How can a binder grip a surface where greasy side chains lie among long, positively charged ones? That was the problem posed by this site on the integrase of Orientia tsutsugamushi, where valines, leucines and isoleucines shared the strands and loops with lysines and arginines. Burying the hydrophobic groups is generally favorable, but any charge buried with them needs a partner. Nothing was measured in the lab: all structures and binding effects here were computational predictions.

The target sequence, possibly a single domain of the protein: MPVKVFKFTQSALNEIKVPTKEEKIIKCRDIIERNLLWIISYTGFRRFYLGINIGGIYYKIKIGDSPDLTVAKARKKREEA

The starting binder, a 121-residue nanobody: QVQLVESGGGLVQAGGSLRLSCAASGFTVRTGLMRWYRQAPGKEREWVAAIVPRSDTTYYADSVKGRFTISRDNAKNTVYLQMNSLKPEDTAVYYCNVVLYDDFWRSYEYWGQGTQVTVSA

Here is the predicted structure of the unmutated complex.
Amino acid sequence: MPVKVFKFTQSALNEIKVPTKEEKIIKCRDIIERNLLWIISYTGFRRFYLGINIGGIYYKIKIGDSPDLTVAKARKKREEA
Amino acid sequence: QVQLVESGGGLVQAGGSLRLSCAASGFTVRTGLMRWYRQAPGKEREWVAAIVPRSDTTYYADSVKGRFTISRDNAKNTVYLQMNSLKPEDTAVYYCNVVLYDDFWRSYEYWGQGTQVTVSA
């Protein structure tokens, strides 16, 4: 399933429809912070992750749940990680 | 190997216009997240504009919205930044940037060397 790429805002994320059970998840990437991911599942989980390459190995690290963790804070957590 | 080469910078009076070019090699500009950044002396590098891979969708920083336009010419493998109604605060080194994706989970970032834009009052 293609990854959606757009500028993350609270309103843009709120407009992403919950995927069907057949679709399972929708993956989104921020155009500002390239390592910031947001994933919504058919069960309704909305989560921010960092994608980090270390030594040629890719890691996907959960940094918080949306909307409790805002876009602005998620971008700042990337700086701390 | 990925290369980005900016050109078109220079000195211009406030209210004037410039068009920056970013010639790309080693990848197809249509497939990259193409971005422009700028850095003024003593300030952090800031994002200016982006054009989404495989799409005509564009995004702009609030400070340039309505004045700057990012575009892509796939035949020339080149990205442009048309800068209109320039202000002294637009003075900076402008950088072309690309983010490439190889399997949706991995991303790679490349930078050009930059081109100086100076806007005089």

Numbering runs sequentially along each chain rather than by an antibody scheme. In the starting model, the binder's Leu33, Trp47, Pro53 and Tyr59 covered a patch formed by the target's Val5, Phe6, Lys7, Ile31 and Ile32. In CDR3, Trp105 lay against the target's strands, while Val99, Ser107 and Glu109 gathered around the target's Arg34. Each mutant was made from the best design so far and compared with it.

The predicted interaction between the target and the Y59R mutant suffered badly. Tyr59, in CDR2, had packed against the target's Phe6, Lys7 and Ile31, and with arginine there the binder could not be placed reliably. Trading an aromatic ring for a positive charge beside a lysine probably cost packing and added repulsion.

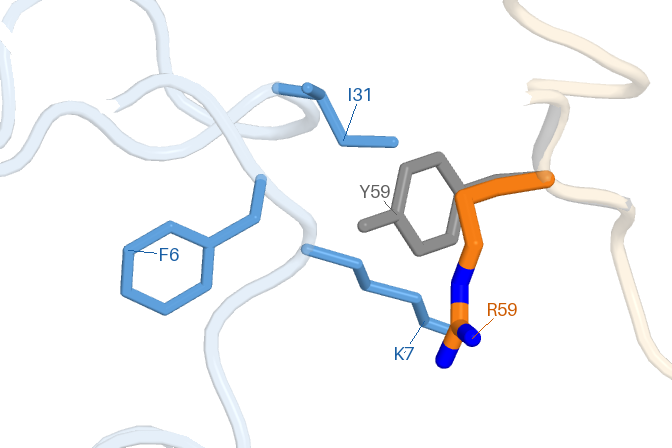
Y59R overlaid on the earlier pose near the target's Phe6, Lys7 and Ile31, with the old side chain gray, the new one orange and target residues blue. Here and below, any dashes link polar atoms that lie close in one sampled model; the text follows the consensus of the predictions, so the two can differ.

With S107E, the binder's predicted affinity fell sharply. Ser107, in CDR3, had hydrogen-bonded to the target's Arg34, including through the backbone, whereas the mutant had no trustworthy pose. An acid near an arginine sounds attractive, but glutamate may have been too long for a position that suited a small hydroxyl.

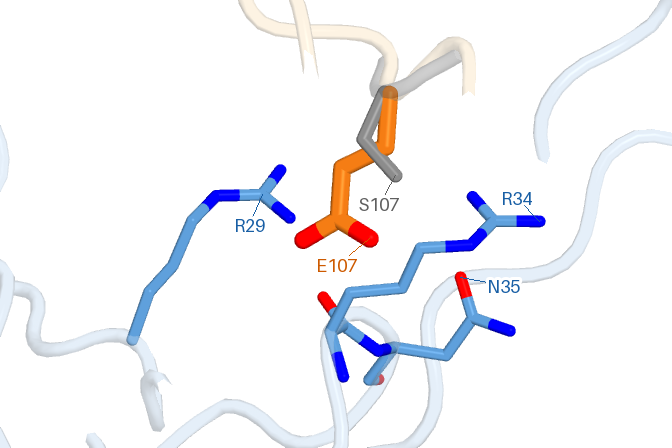
S107E overlaid on the earlier pose, with the target's Arg29, Arg34 and Asn35.

The double replacement P53G+F104I made the modelled hold on the target much looser. Pro53, in CDR2, had rested on the target's Val5, while Phe104, in CDR3, had no consistent contact at this stage. No convincing complex emerged. Glycine would remove both proline's packing surface and its rigidity, though the two replacements could not be judged separately.

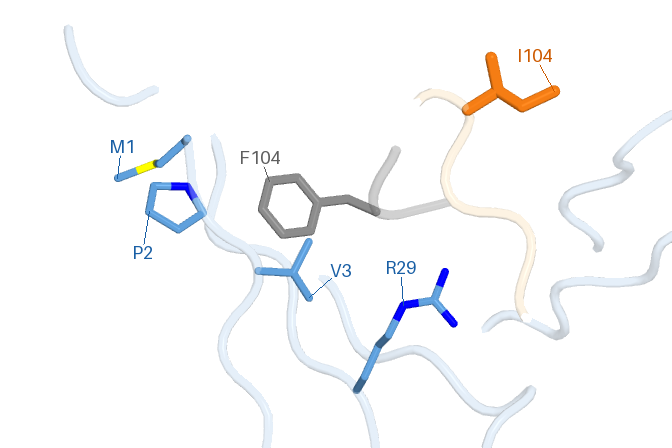
F104I from P53G+F104I, overlaid on the earlier pose near the target's Met1, Pro2, Val3 and Arg29.

The computed interaction suffered with F104L alone. Leucine kept the position hydrophobic but gave up the flat ring, and the binder's placement became uncertain. Since Phe104 had shown no stable contact to lose, the contacts did not explain the result.

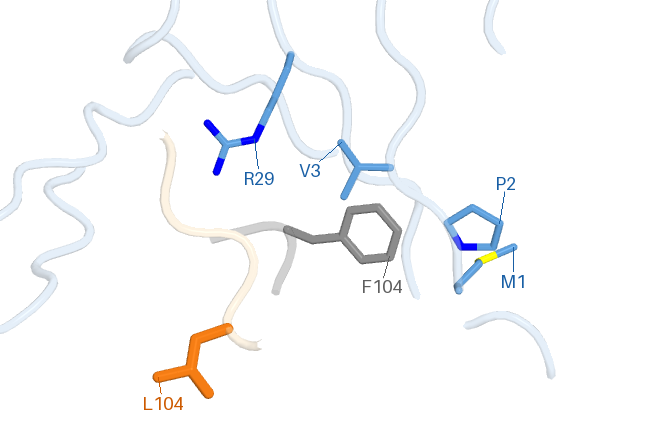
F104L overlaid on the earlier pose near the target's Met1, Pro2, Val3 and Arg29.

When the binder was modified by E109D, its predicted affinity rose. Like glutamate, the shorter aspartate packed against the target's Arg34 and formed a salt bridge with it. The differences lay elsewhere in CDR3: Phe104 gained packing on the target's Lys27 and Cys28, and Asp103 gained a backbone hydrogen bond to the target's Arg29, while Trp105 gave up its contacts with Lys27 and Arg29. The shorter acid may have let the loop settle differently. This mutant became the best design so far.

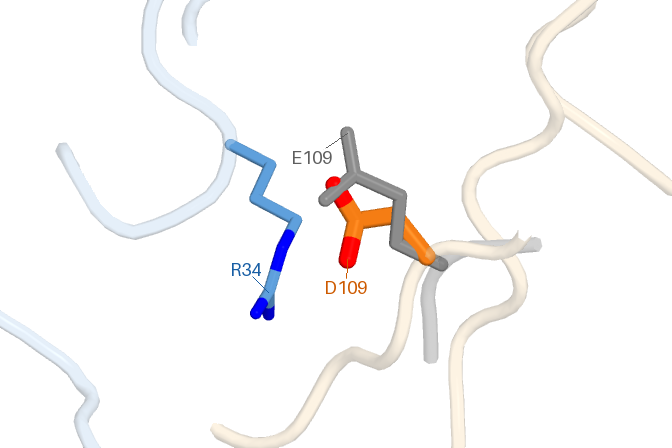
E109D beside the target's Arg34.

For T57V+D109E, the predicted hold was looser. Neither threonine nor valine at CDR2 position 57 made lasting contact, and the restored glutamate kept the salt bridge to the target's Arg34. However, Phe104 came off the target's Val3 and Cys28, and the backbone bond to the target's Arg29 passed from Asp103 back to Trp105. Ser107 gained a hydrogen bond to the target's Asn35. This looked like a partial return to the earlier loop arrangement, although T57V may also have contributed.

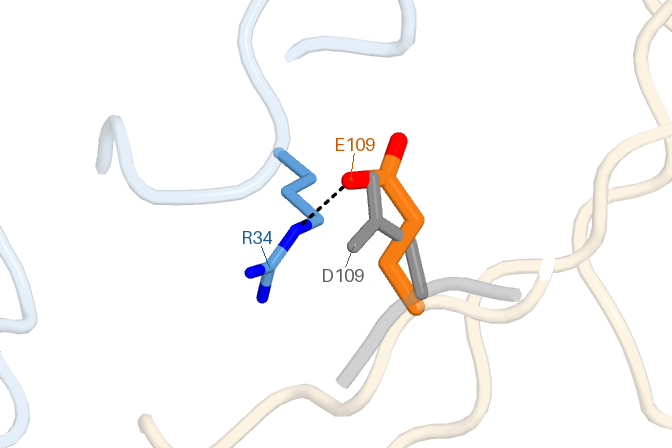
D109E from T57V+D109E, beside the target's Arg34.

The modelled interaction with the Y59R+R106K mutant suffered heavily. Tyr59's packing on the target's Phe6, Lys7 and Ile31 was again at stake, along with that of CDR3's Arg106 on the target's Tyr58, and no dependable pose was found. Y59R had done similar damage alone, so this said little about lysine at 106.

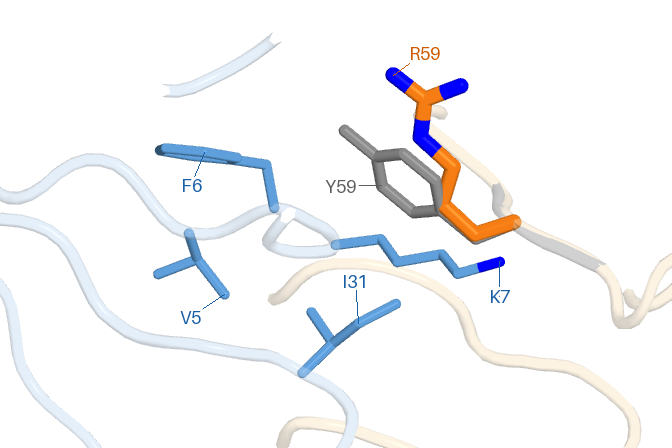
Y59R from Y59R+R106K, overlaid on the earlier pose near the target's Val5, Phe6, Lys7 and Ile31.

Under Y108D, predicted affinity held roughly steady. Tyr108, in CDR3, had only grazed the target's Arg34, and aspartate merely brushed Arg34 and the target's Asn53. Asp103 lost its backbone bond and Phe104 some of its packing, with little net effect. Position 108 seemed too peripheral for either a ring or a charge to matter much, and the replacement was not kept.

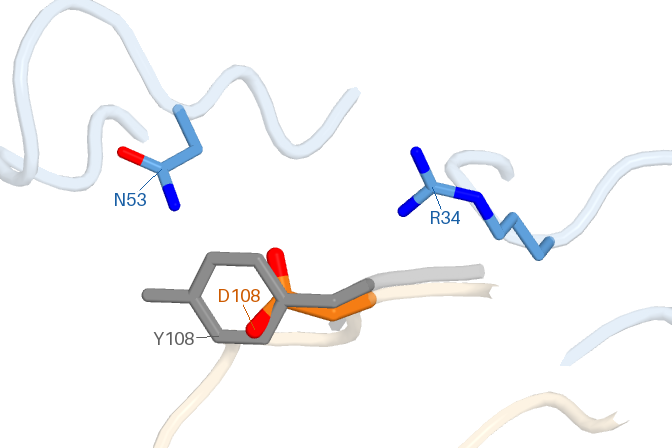
Y108D near the target's Arg34 and Asn53.

The pair F104I+R106V left the computed hold far looser. In the best design so far, Phe104 spanned the target's Val3, Lys27, Cys28, Arg29, Leu37 and Ile39. Isoleucine packed only on Val3 and Lys27, though it made a backbone bond to Arg29. Val106 still touched the target's Tyr58, as arginine had, while Trp105 left the target's Tyr49 and returned to Lys27 and Arg29. The shorter reach of isoleucine was a plausible cause, but this mutant did not isolate it.

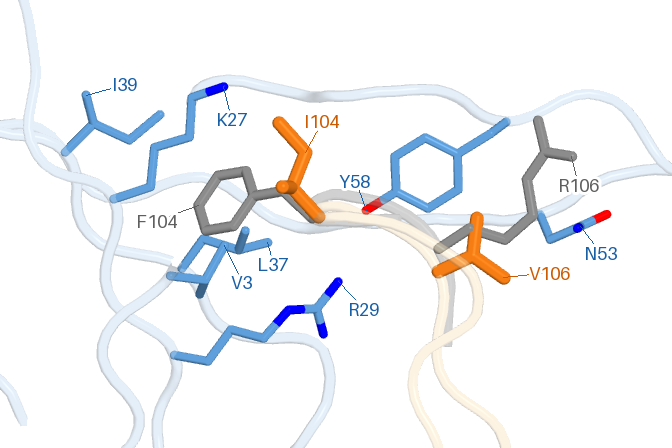
F104I+R106V with the target's Val3, Lys27, Arg29, Leu37, Ile39 and Tyr58.

The predicted interaction suffered in the F104Q mutant. Glutamine abandoned the ring's whole patch and only skimmed the target's Tyr58. Trp105 lost the target's Leu37 and Ile39, picking up Val3 and the backbone bond to Arg29 that Asp103 lost, and the binder's Leu33 gained contact with the target's Val5. A polar amide was presumably a poor cover for that hydrophobic surface.

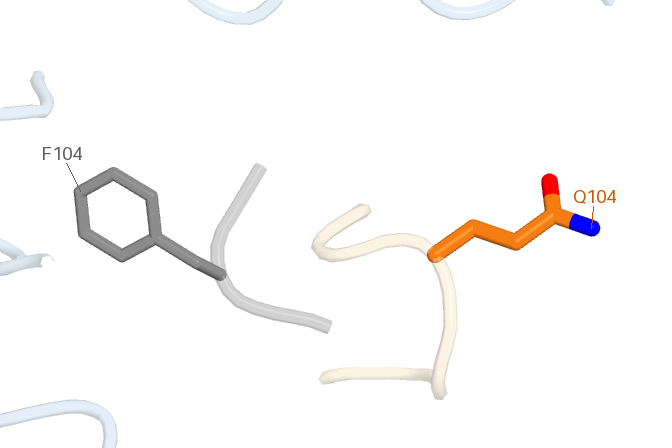
F104Q with the earlier binder overlaid on the new pose and no target residue close enough to draw.

With F104Y, the expected affinity also fell. Despite keeping the ring, tyrosine made no persistent target contact. Trp105 again left the target's Leu37 and Ile39 and took over Asp103's bond to Arg29, while Ser107 gained a hydrogen bond to the target's Asn35. The added hydroxyl may have been hard to accommodate where phenylalanine had fitted.

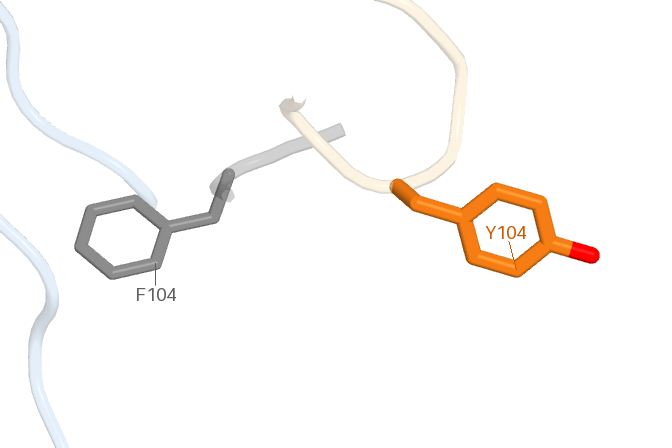
F104Y with the earlier binder overlaid on the new pose and no target residue near enough to show.

The combination R30S+D102E made the predicted hold tighter. Neither position 30 in CDR1 nor position 102 in CDR3 touched the target consistently, before or after, so direct contacts offered no explanation. Removing a positive charge might help against a basic surface, or the longer acid might have suited the loop, but neither was tested alone. Both replacements joined E109D in the best design so far.

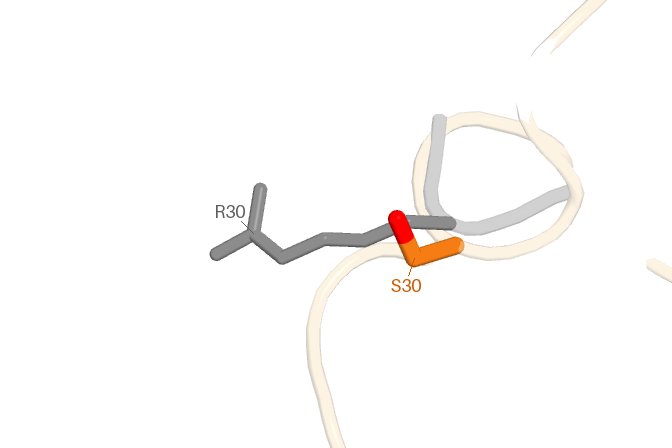
R30S from R30S+D102E, with no target residue close enough to draw.

The computed interaction with the Y101E+W105Y mutant suffered severely. Tyr101, in CDR3, had packed on the target's Arg29; glutamate instead touched the target's Val3 and formed salt bridges to Lys27 and Arg29. Trp105 had packed on the target's Leu37, Ile39, Tyr49 and Lys60 and made a backbone bond to Tyr58, whereas tyrosine made only glancing contact with Lys27, Tyr58 and Lys60. Phe104 also lost the target's Cys28 and Arg29, and Asp103 its backbone bond. The new salt bridges, and added contacts from the binder's Tyr37 and Ala50 to the target's Ile32 and Ile31, apparently could not repay the lost aromatic packing.

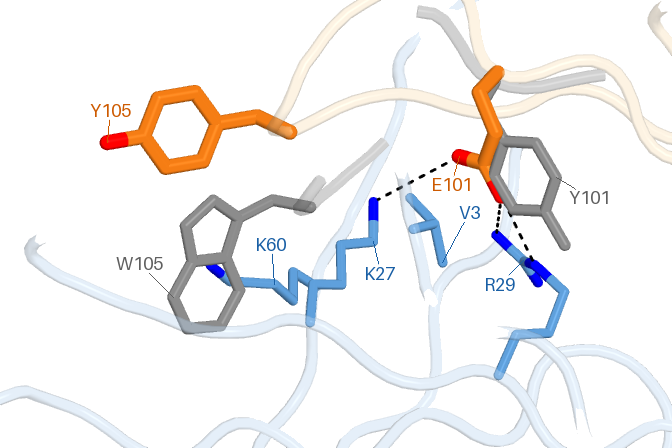
Y101E+W105Y with the earlier binder overlaid on the new pose, near the target's Val3, Lys27, Arg29 and Lys60.

When F104Y was introduced into the design carrying R30S+D102E, predicted affinity fell steeply. This time tyrosine stayed at the interface, keeping a backbone bond to the target's Arg29 and packing on Lys27, and adding packing and a hydrogen bond to Lys60. But it lost the packing on Val3, Cys28, Arg29, Leu37 and Ile39, and Trp105 exchanged the target's Tyr49 for Tyr58. In both backgrounds, the hydroxyl seemed to keep the ring out of the hydrophobic patch.

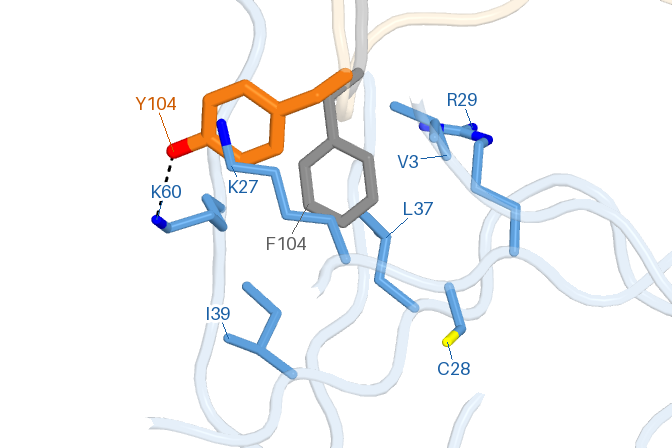
F104Y with the target's Val3, Lys27, Cys28, Arg29, Leu37, Ile39 and Lys60.

The replacement A50L gave a much looser modelled hold. Ala50, in CDR2, had been in light contact with the target's Ile31, and the leucine mutant had no reliable binding pose. What looked like a gap to fill probably had too little room for a branched side chain.

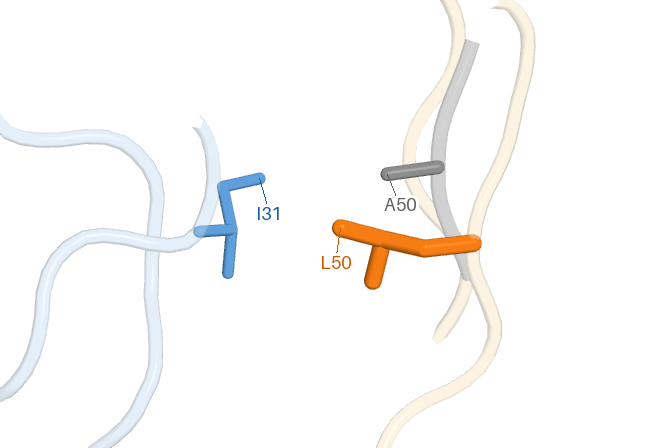
A50L beside the target's Ile31.

The predicted interaction suffered greatly with V52E+Y101N. Val52, in CDR2, had lightly touched the target's Val5, and Tyr101 had lain against the target's Arg29. The mutant's position on the target was uncertain. Either a charge beside a hydrophobic residue or the loss of the ring along the arginine could have been responsible.

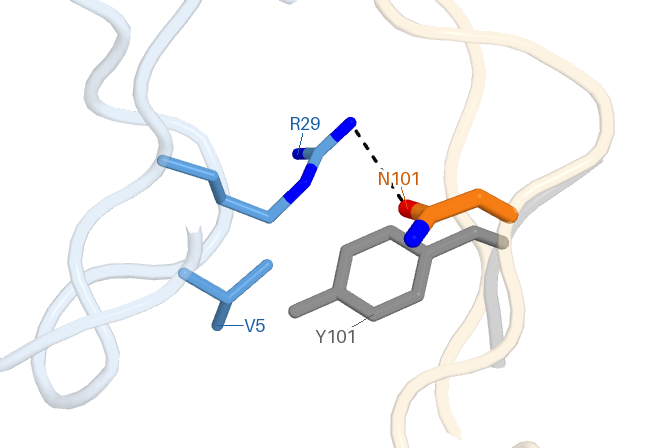
Y101N from V52E+Y101N, with the target's Val5 and Arg29.

With D109E on its own, computed affinity stayed about level. Glutamate preserved the packing and salt bridge to the target's Arg34, and the binder's Val52 gained packing on the target's Val5. The earlier advantage of aspartate therefore seemed to depend on the surrounding sequence rather than on a strict length requirement. Asp109 was retained.

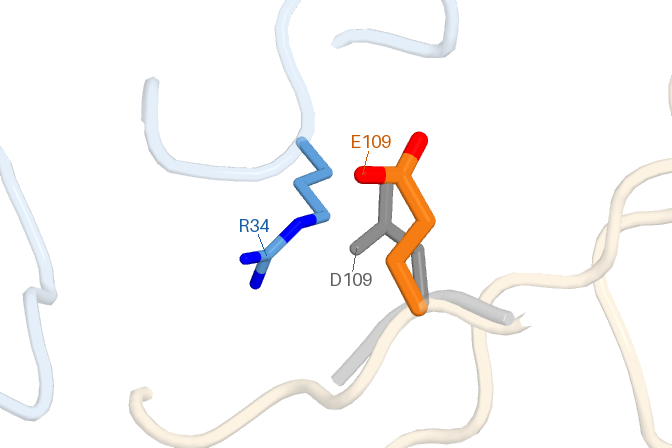
D109E beside the target's Arg34.

For R35L+A50F, the predicted hold was far looser. The binder's Arg35, in CDR1, had hydrogen-bonded to the backbone of the target's Ile31 and Ile32, which a leucine side chain cannot do. Phenylalanine added bulk where Ala50 had just reached Ile31, and no credible pose resulted. Lost hydrogen bonds and crowding were both plausible causes.

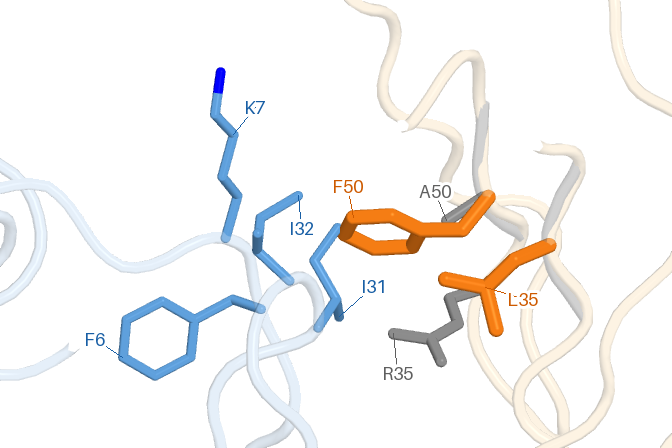
R35L+A50F overlaid on the earlier pose, with the target's Phe6, Lys7, Ile31 and Ile32.

The best design overall carried R30S+D102E+E109D. It was predicted to bind far better than the starting nanobody, and its interface was modelled with confidence.

Its sequence: QVQLVESGGGLVQAGGSLRLSCAASGFTVSTGLMRWYRQAPGKEREWVAAIVPRSDTTYYADSVKGRFTISRDNAKNTVYLQMNSLKPEDTAVYYCNVVLYEDFWRSYDYWGQGTQVTVSA

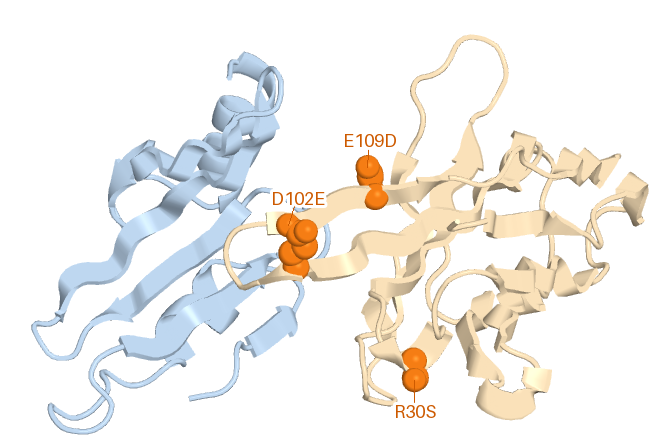
The final complex, with the target pale blue, the binder pale orange and the side chains that differ from the start as orange spheres.

Taken together, the predictions favored aromatic packing across this target, supported by well-placed polar groups. At binder position 104 they favored phenylalanine, covering the target's Val3, Leu37, Ile39 and the stretch from Lys27 to Arg29; leucine, glutamine and tyrosine each did worse. Beside it, Trp105 covered the target's Leu37, Ile39, Tyr49 and Lys60, and Tyr101 lay on Arg29, although these binder residues were only replaced in pairs. The target's Phe6, Lys7 and Ile31 suited Tyr59, and its Arg34 suited a small Ser107 with an acid of either length at 109. The favored design also kept Arg35 bonded to the target's backbone, Pro53 on the target's Val5 and a small alanine at 50.

The things to avoid, according to the predictions, were bulk at 50, arginine at 59, glutamate at 107, and trading aromatic packing for new salt bridges or hydrogen bonds, however inviting the target's positive charges looked.